# Minibinder designs against ClpS

The target is the ATP-dependent Clp protease adapter protein ClpS from Verrucomicrobiota.

Target sequence: MTTETAQAPVVAANPHVSPSPQSATELRFEGMWRVVVLNDPVNLMSYVVMVFKKVFGFDEQTARKRMLEVHEQGRSIVWSGQREKAEAYVFTLQQWHLTAVLEPDETH

Starting binder: SGANIGEPFSKPAQEHLDTIKMLKDRIYGYMRKLKKAGEGEKAEIERRIRKLKRQLKIVVDKAIAQVDYDDAQQ

Computed backbone of the complex, before any changes:
């Protein structure tokens, strides 16, 4: 590669177009927050499913999967992203009387 | 998705959600009583919890229907 392709190593060593990974990665590490729903023994399972569909636009199967994670594992990460939007999601879930918290995303 | 993220509910939707909170608090209260109940008390407390859960389902359905209606008006 290197001896035959001075241009190719430059192109291969600079895959800048396909990923702009430095900018996207930096935003994810610096601004990533989790929206977590915790188990609440009184909430109806059907209610949690409906809230997940309304708030996140999940289809039935996805909403049910996340609800079962809450019920069976005690918690589910239902959204990750920028802090301001994660805060808005937590606020909205709390207005539906789900038990929701905000966590910094520590995954690297 | 129908609800505006971070926006307040309509007044009618909020009233249903307030009722949901009230019903949940009453159920929690009876669940605490159930943990402390003697055997002769458990059946009555369980009956009250079941009744409240049926009422909760009715209000939950109303709240969802109201939010669907509100979203359609936007």
């Amino acid at each position: 590669m290197t001896t035959e392709t001075a241009q190719a190593p430059v192109v291969a060593a600079n895959p800048h177009v396909s990923p702009s990974p430095q900018s996207a990665t930096e935003l994810r590490f610096e601004g990533m927050w989790r929206v977590v729903v915790l188990n609440d023994p009184v909430n109806l399972m059907s209610y949690v499913v409906m809230v997940f569909k309304k708030v996140f636009g999940f289809d039935e199967q996805t909403a049910r999967k996340r609800m079962l994670e809450v019920h069976e594992q005690g918690r589910s990460i239902v959204w990750s992203g920028q802090r301001e939007k994660a805060e808005a999601y937590v606020f909205t879930l709390q207005q539906w009387h789900l038990t929701a918290v905000l966590e910094p995303d520590e995954t690297h | 998705s129908g609800a505006n993220i971070g926006e307040p509910f309509s007044k009618p939707a909020q009233e249903h959600l307030d009722t949901i909170k009230m019903l949940k608090d009453r159920i929690y209260g009876y669940m605490r009583k159930l943990k402390k109940a003697g055997e002769g008390e458990k059946a009555e407390i369980e009956r009250r919890i079941r009744k409240l859960k049926r009422q909760l389902k009715i209000v939950v359905d109303k709240a969802i229907a109201q939010v669907d209606y509100d979203d359609a008006q936007q």

All structures and binding outcomes here come from computed predictions, not measurements.

## The two helices and the target's Asp40 loop

Q: What does M31V+I64V+V67W do to the starting binder? Its Met31 grazes target Pro41 and Val42, while its Ile64 and Val67 rest on target Met50 and Trp96, respectively.

A: Predicted affinity decreases sharply, so the start remains the current lead. Val31 has no lasting contact, Val64 and Trp67 both meet target Lys54 and Trp96, and the binder shifts, losing the contacts of its Gly6 and Phe9. The bulky tryptophan may force that shift, but no edit is tested alone.

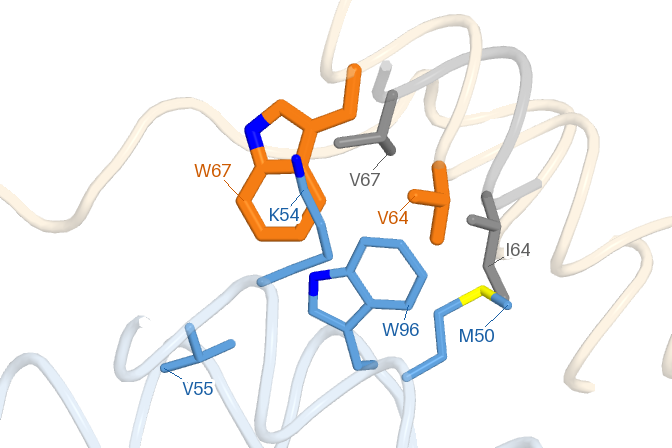
I64V and V67W near target Met50, Lys54 and Trp96, with old side chains gray, new ones orange and target residues blue. The close-ups each come from a single predicted structure, whose polar contacts are dashed; the text counts only contacts that most of the models share.

Q: How does K53R fare? Binder Lys53, on helix 2, has no stable partner on the target.

A: Predicted affinity increases, and this design becomes the current lead. Arg53 hydrogen-bonds to the backbone of target Pro41, probably because arginine reaches farther than lysine and offers more donors to a carbonyl.

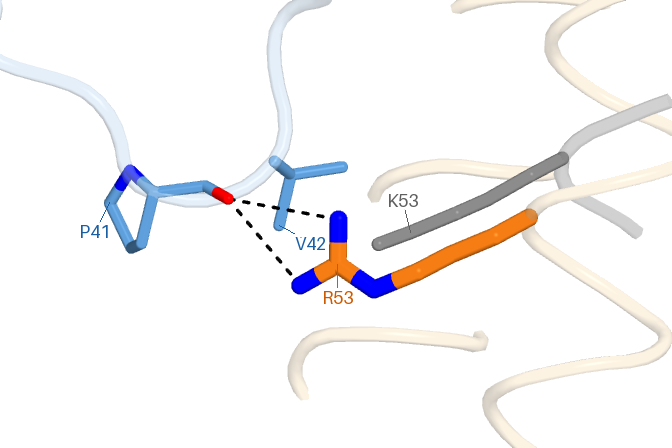
K53R beside target Pro41 and Val42.

Q: What follows from adding G2N+K24R+Y28I? Binder Gly2 has no regular contact. Binder Lys24 forms a salt bridge with target Asp40 and hydrogen bonds with target Asn43 and the His97 backbone. Binder Tyr28 also hydrogen-bonds to Asp40, and both lean on target Val42.

A: The design is inferior by the score. Asn2 brushes target Lys85, Arg24 keeps the salt bridge but loses the His97 bond, and Ile28 cannot bond to Asp40. Either missing hydrogen bond could contribute.

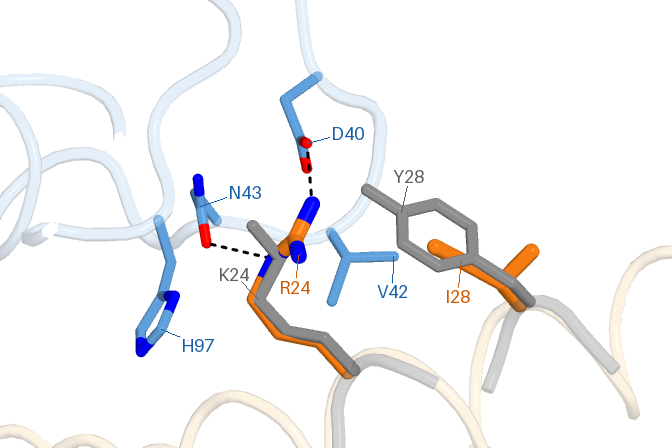
K24R and Y28I with target Asp40, Val42, Asn43 and His97.

## The N-terminal loop and the helix faces

Q: Does I5S matter? Ile5, in the binder's N-terminal loop, lies against target Ala88.

A: Predicted affinity is about the same, and the edit is not kept. Ser5 makes no persistent contact, suggesting that this hydrophobic touch contributes little.

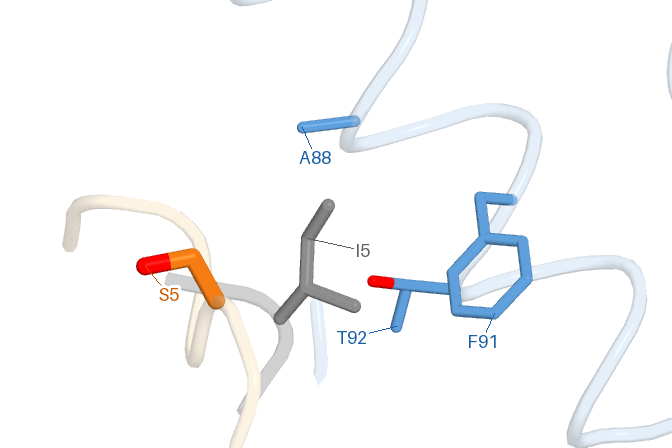
I5S near target Ala88, Phe91 and Thr92.

Q: What about R53F, which replaces the arginine bonded to the backbone of target Pro41?

A: Predicted affinity is lower. Phe53 settles against target Val42 and Leu44, but its ring has no hydrogen-bond donor, and the packing apparently fails to compensate.

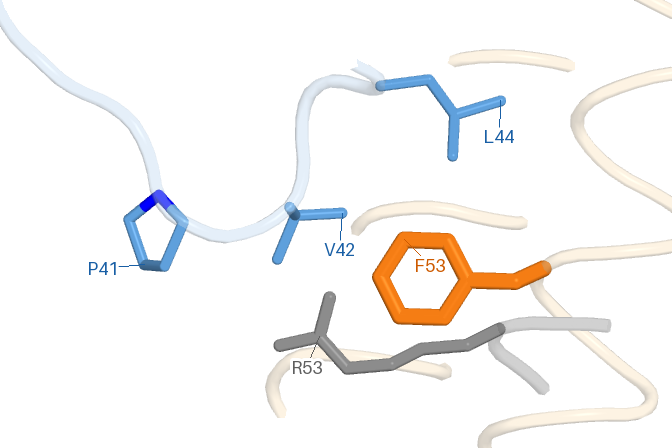
R53F with target Pro41, Val42 and Leu44.

Q: What happens with L56S? Binder Leu56 only skims target Val42 and Leu44.

A: Predicted affinity decreases. Ser56 loses touch with the target. Some contacts form elsewhere, but binder Met31 leaves target Pro41 and binder Lys57 leaves target Leu44. Leucine may help position its neighbours in a way a small polar residue cannot.

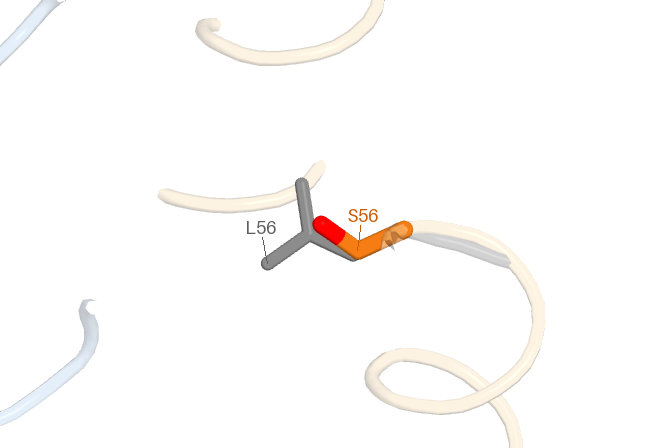
L56S, with the old binder laid onto the new pose and no target residue close enough to draw.

Q: How does I20W+K21S+Y28M compare? Binder Ile20 contacts target Tyr47, binder Lys21 lies along target His97, and binder Tyr28 bonds to target Asp40.

A: By the score, it is far inferior to the current lead. Trp20 spreads over target Asn43, Tyr47 and His97, while Ser21 hardly reaches His97. Met28 meets target Pro41 and Val42 without bonding to Asp40. Crowding and the lost bond are both plausible causes.

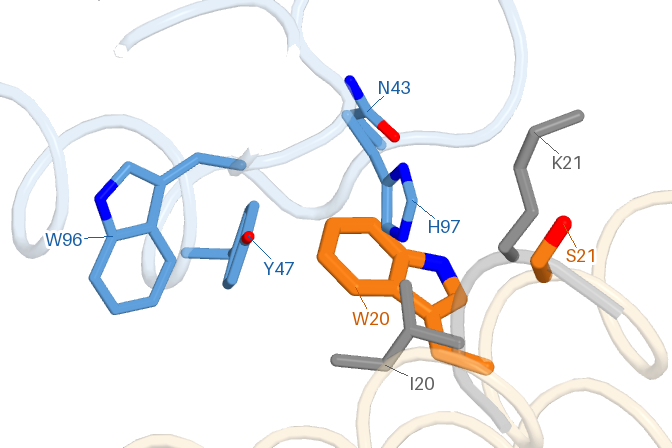
I20W and K21S among target Asn43, Tyr47, Trp96 and His97.

Q: What does R53W do in place of the arginine and its bond to target Pro41?

A: Predicted affinity is lower. Trp53 covers target Pro41, Val42 and Leu44 but makes no backbone bond. As with phenylalanine, added surface seems worth less than that polar link.

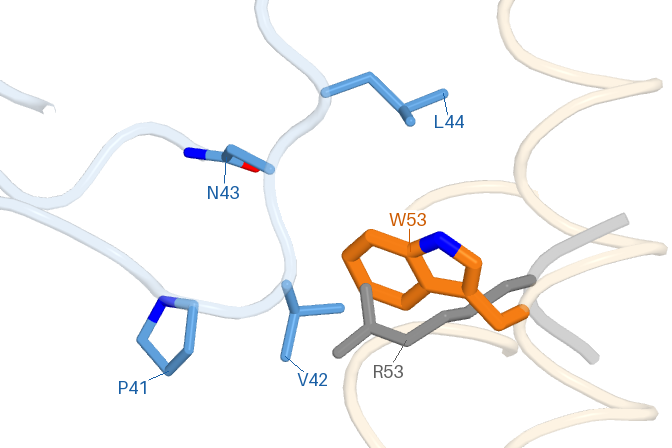
R53W beside target Pro41, Val42, Asn43 and Leu44.

Q: And L56F, which enlarges the leucine lightly touching target Val42 and Leu44?

A: This design is inferior by the score. Phe56 presses on target Leu44 and Tyr47, while binder Val60 loses Leu44 and binder Leu17 loses Tyr47. With serine also unfavourable, the position appears to suit a medium-sized hydrophobic residue.

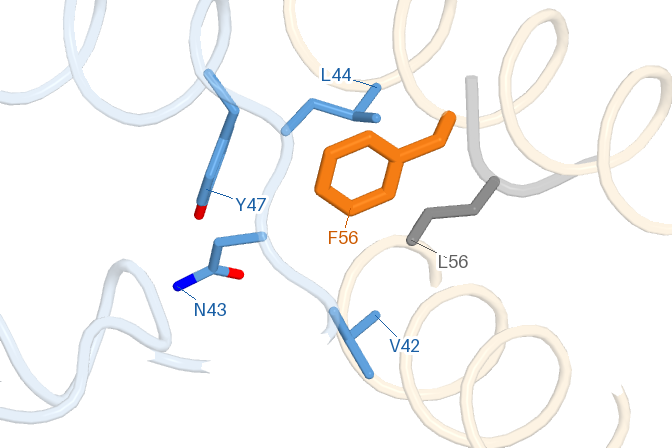
L56F with target Val42, Asn43, Leu44 and Tyr47.

Q: What is the effect of S1N? In the current lead, binder Ser1 has no consistent target contact.

A: Predicted affinity is essentially unchanged, and Ser1 stays. Asn1 is just as unengaged, as might be expected at a chain end.

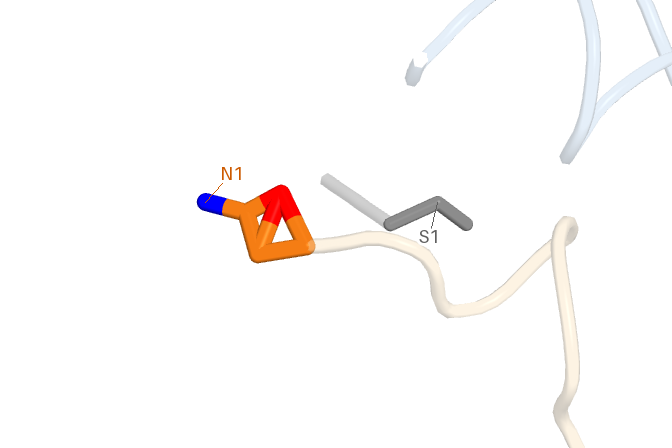
S1N, with the old binder overlaid on the new pose and no target residue near enough to show.

## Around target Asp40, Trp96 and His97

Q: How does Y28K perform? Binder Tyr28 hydrogen-bonds to target Asp40 and rests on target Val42.

A: The design is about level by the score, so Tyr28 is retained. Lys28 forms a salt bridge with Asp40 and still touches Val42. This suggests that partnering the carboxylate matters more than having a ring.

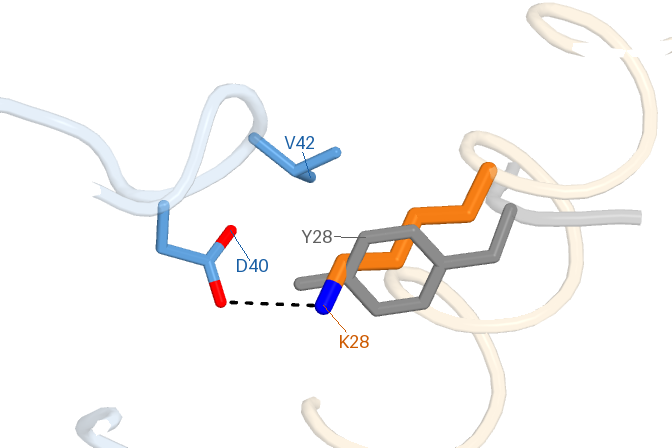
Y28K facing target Asp40 and Val42.

Q: What comes of K24T+Y28F+D71N? Binder Lys24 and Tyr28 both engage target Asp40, and binder Asp71 forms a salt bridge with target Lys54.

A: Predicted affinity is much lower. Thr24 keeps only target Val42, Phe28 lacks the hydroxyl that bonded to Asp40, and Asn71 scarcely meets target Lys54, which also loses its bridge to binder Asp68. The combined loss of polar links is the likely cause.

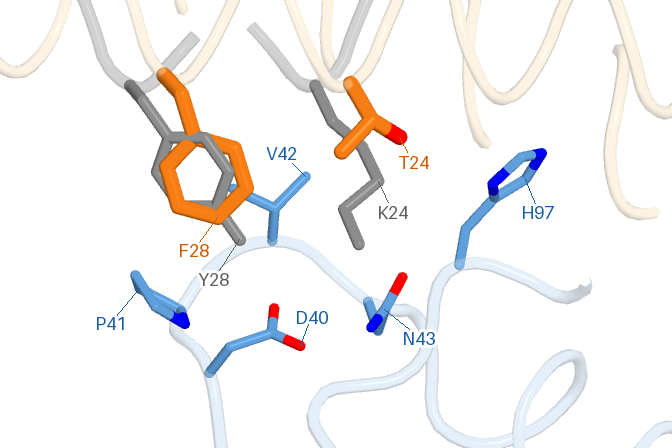
K24T and Y28F near target Asp40, Pro41, Val42, Asn43 and His97.

Q: Where does F9L+I20L+K21M land? Binder Phe9, Ile20 and Lys21 touch target Trp96, Tyr47 and His97, respectively.

A: It is superior by the score, and all three edits join Arg53 in the current lead. Each new residue keeps the old partner, and Leu20 also reaches His97. Elsewhere, binder Val67 gains target Met50, while binder Leu17 loses Tyr47 and binder Asp68 loses its salt bridge. Snugger nonpolar packing around His97 may help, though no single edit can be credited.

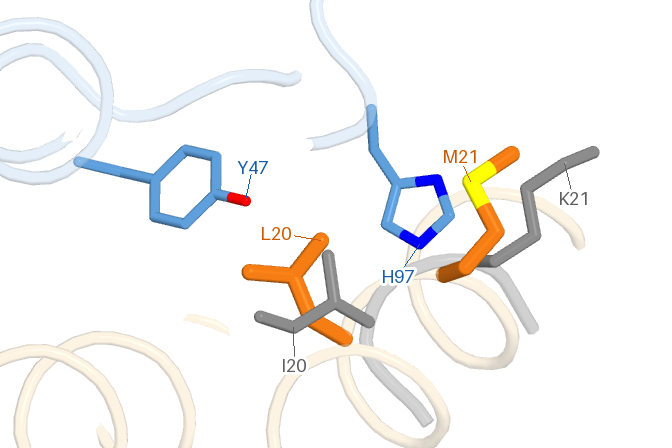
I20L and K21M against target Tyr47 and His97.

Q: What does I27V+Y28A+V67H change? Binder Ile27 and Tyr28 sit on target Val42, with Tyr28 bonded to target Asp40. Binder Val67 contacts target Met50, Lys54 and Trp96.

A: Predicted affinity decreases steeply. Val27 holds on to Val42, but Ala28 hardly touches it and gives up Asp40, while His67 loses Trp96. Weakening two separate patches may explain the size of the drop.

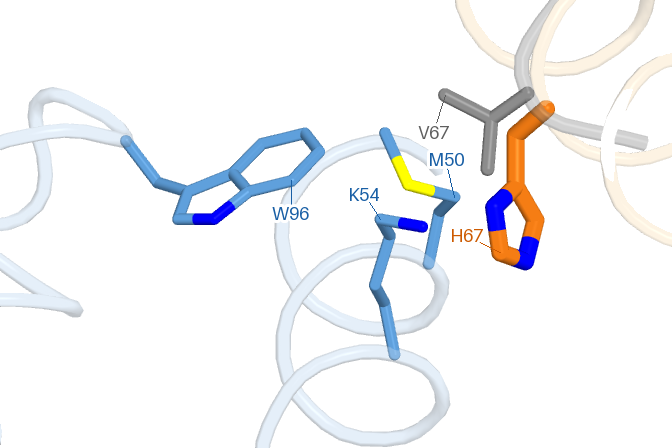
V67H with target Met50, Lys54 and Trp96.

Q: How does L17Y turn out? Binder Leu17 nestles against target Trp96 and His97.

A: Predicted affinity is far lower. Tyr17 keeps Trp96 and hydrogen-bonds to the backbone of target Gln95, but loses His97, and binder Val67 parts from Trp96. The larger ring probably disrupts packing worth more than the new bond.

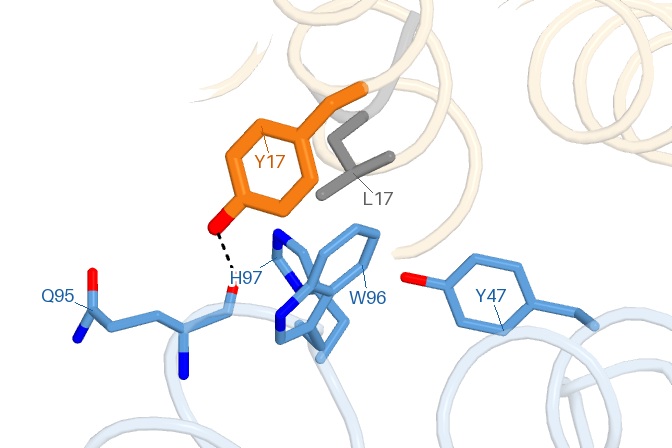
L17Y among target Tyr47, Gln95, Trp96 and His97.

## The edges of the interface

Q: Does R54K make a difference? Binder Arg54 has no sustained contact with the target.

A: Predicted affinity holds roughly steady, and Arg54 remains. The lysine finds no partner either, and it preserves the charge, which probably explains the tie.

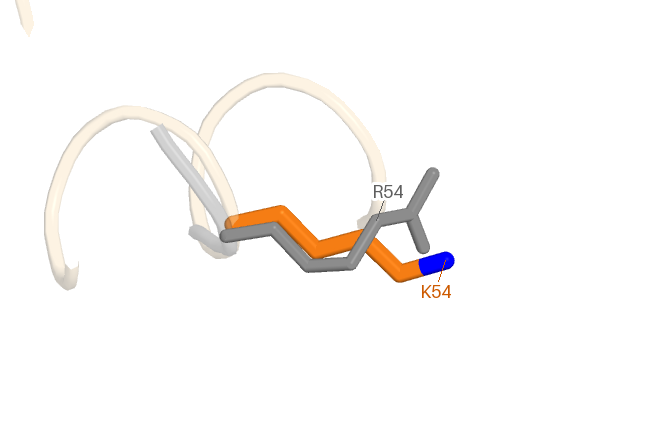
R54K, with no target residue within drawing range.

Q: What about I5A? In the current lead, binder Ile5 touches target Ala88, Tyr89 and Thr92.

A: The two designs are comparable by the score, and Ile5 stays. Ala5 retains only Thr92, so, as with serine, the lost packing seems dispensable.

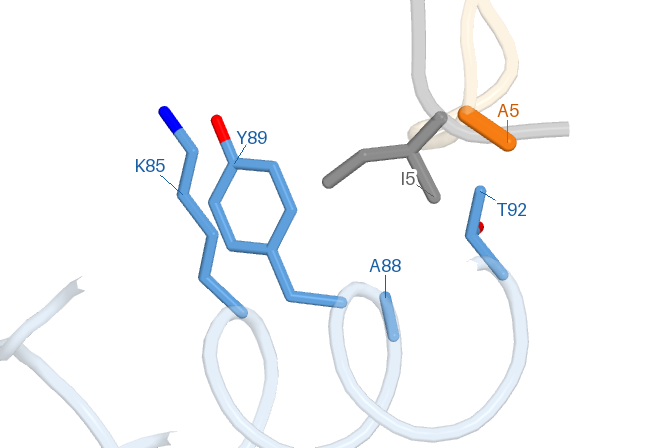
I5A near target Lys85, Ala88, Tyr89 and Thr92.

## The whole interface

The best design overall carries F9L+I20L+K21M+K53R. Its predicted affinity is much higher than the start's, and its interface is modelled with confidence.

Final binder: SGANIGEPLSKPAQEHLDTLMMLKDRIYGYMRKLKKAGEGEKAEIERRIRKLRRQLKIVVDKAIAQVDYDDAQQ

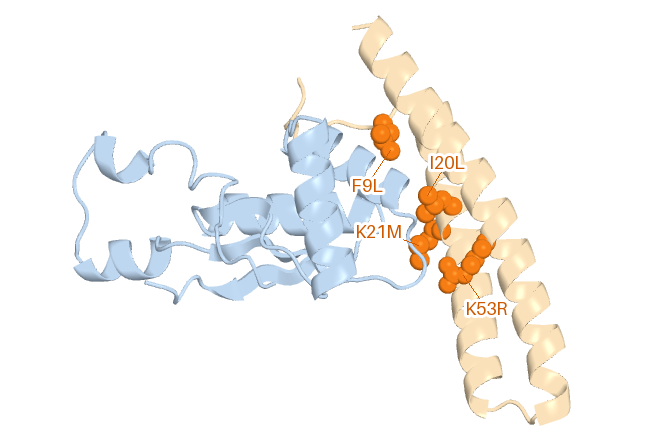
The final complex, with the target pale blue, the binder pale orange and side chains that differ from the start as orange spheres.

The predictions favor polar partners for the target's Asp40 loop: lysine at binder position 24, tyrosine or lysine at 28, and arginine at 53 to reach the backbone of target Pro41. Around target Tyr47, Trp96 and His97, they favor moderately sized hydrophobic side chains. Binder Leu17 has the clearest support, while Leu9, Leu20 and Met21 are supported only as a group. Evidence for binder Lys24 and Val67 also comes only from combined edits.

The predictions argue against the aromatic residues tried at binder positions 17, 53 and 56, against shrinking Leu56 to serine, and against combinations that strip hydrogen bonds from target Asp40. Binder positions 1, 5 and 54 tolerate the edits tried.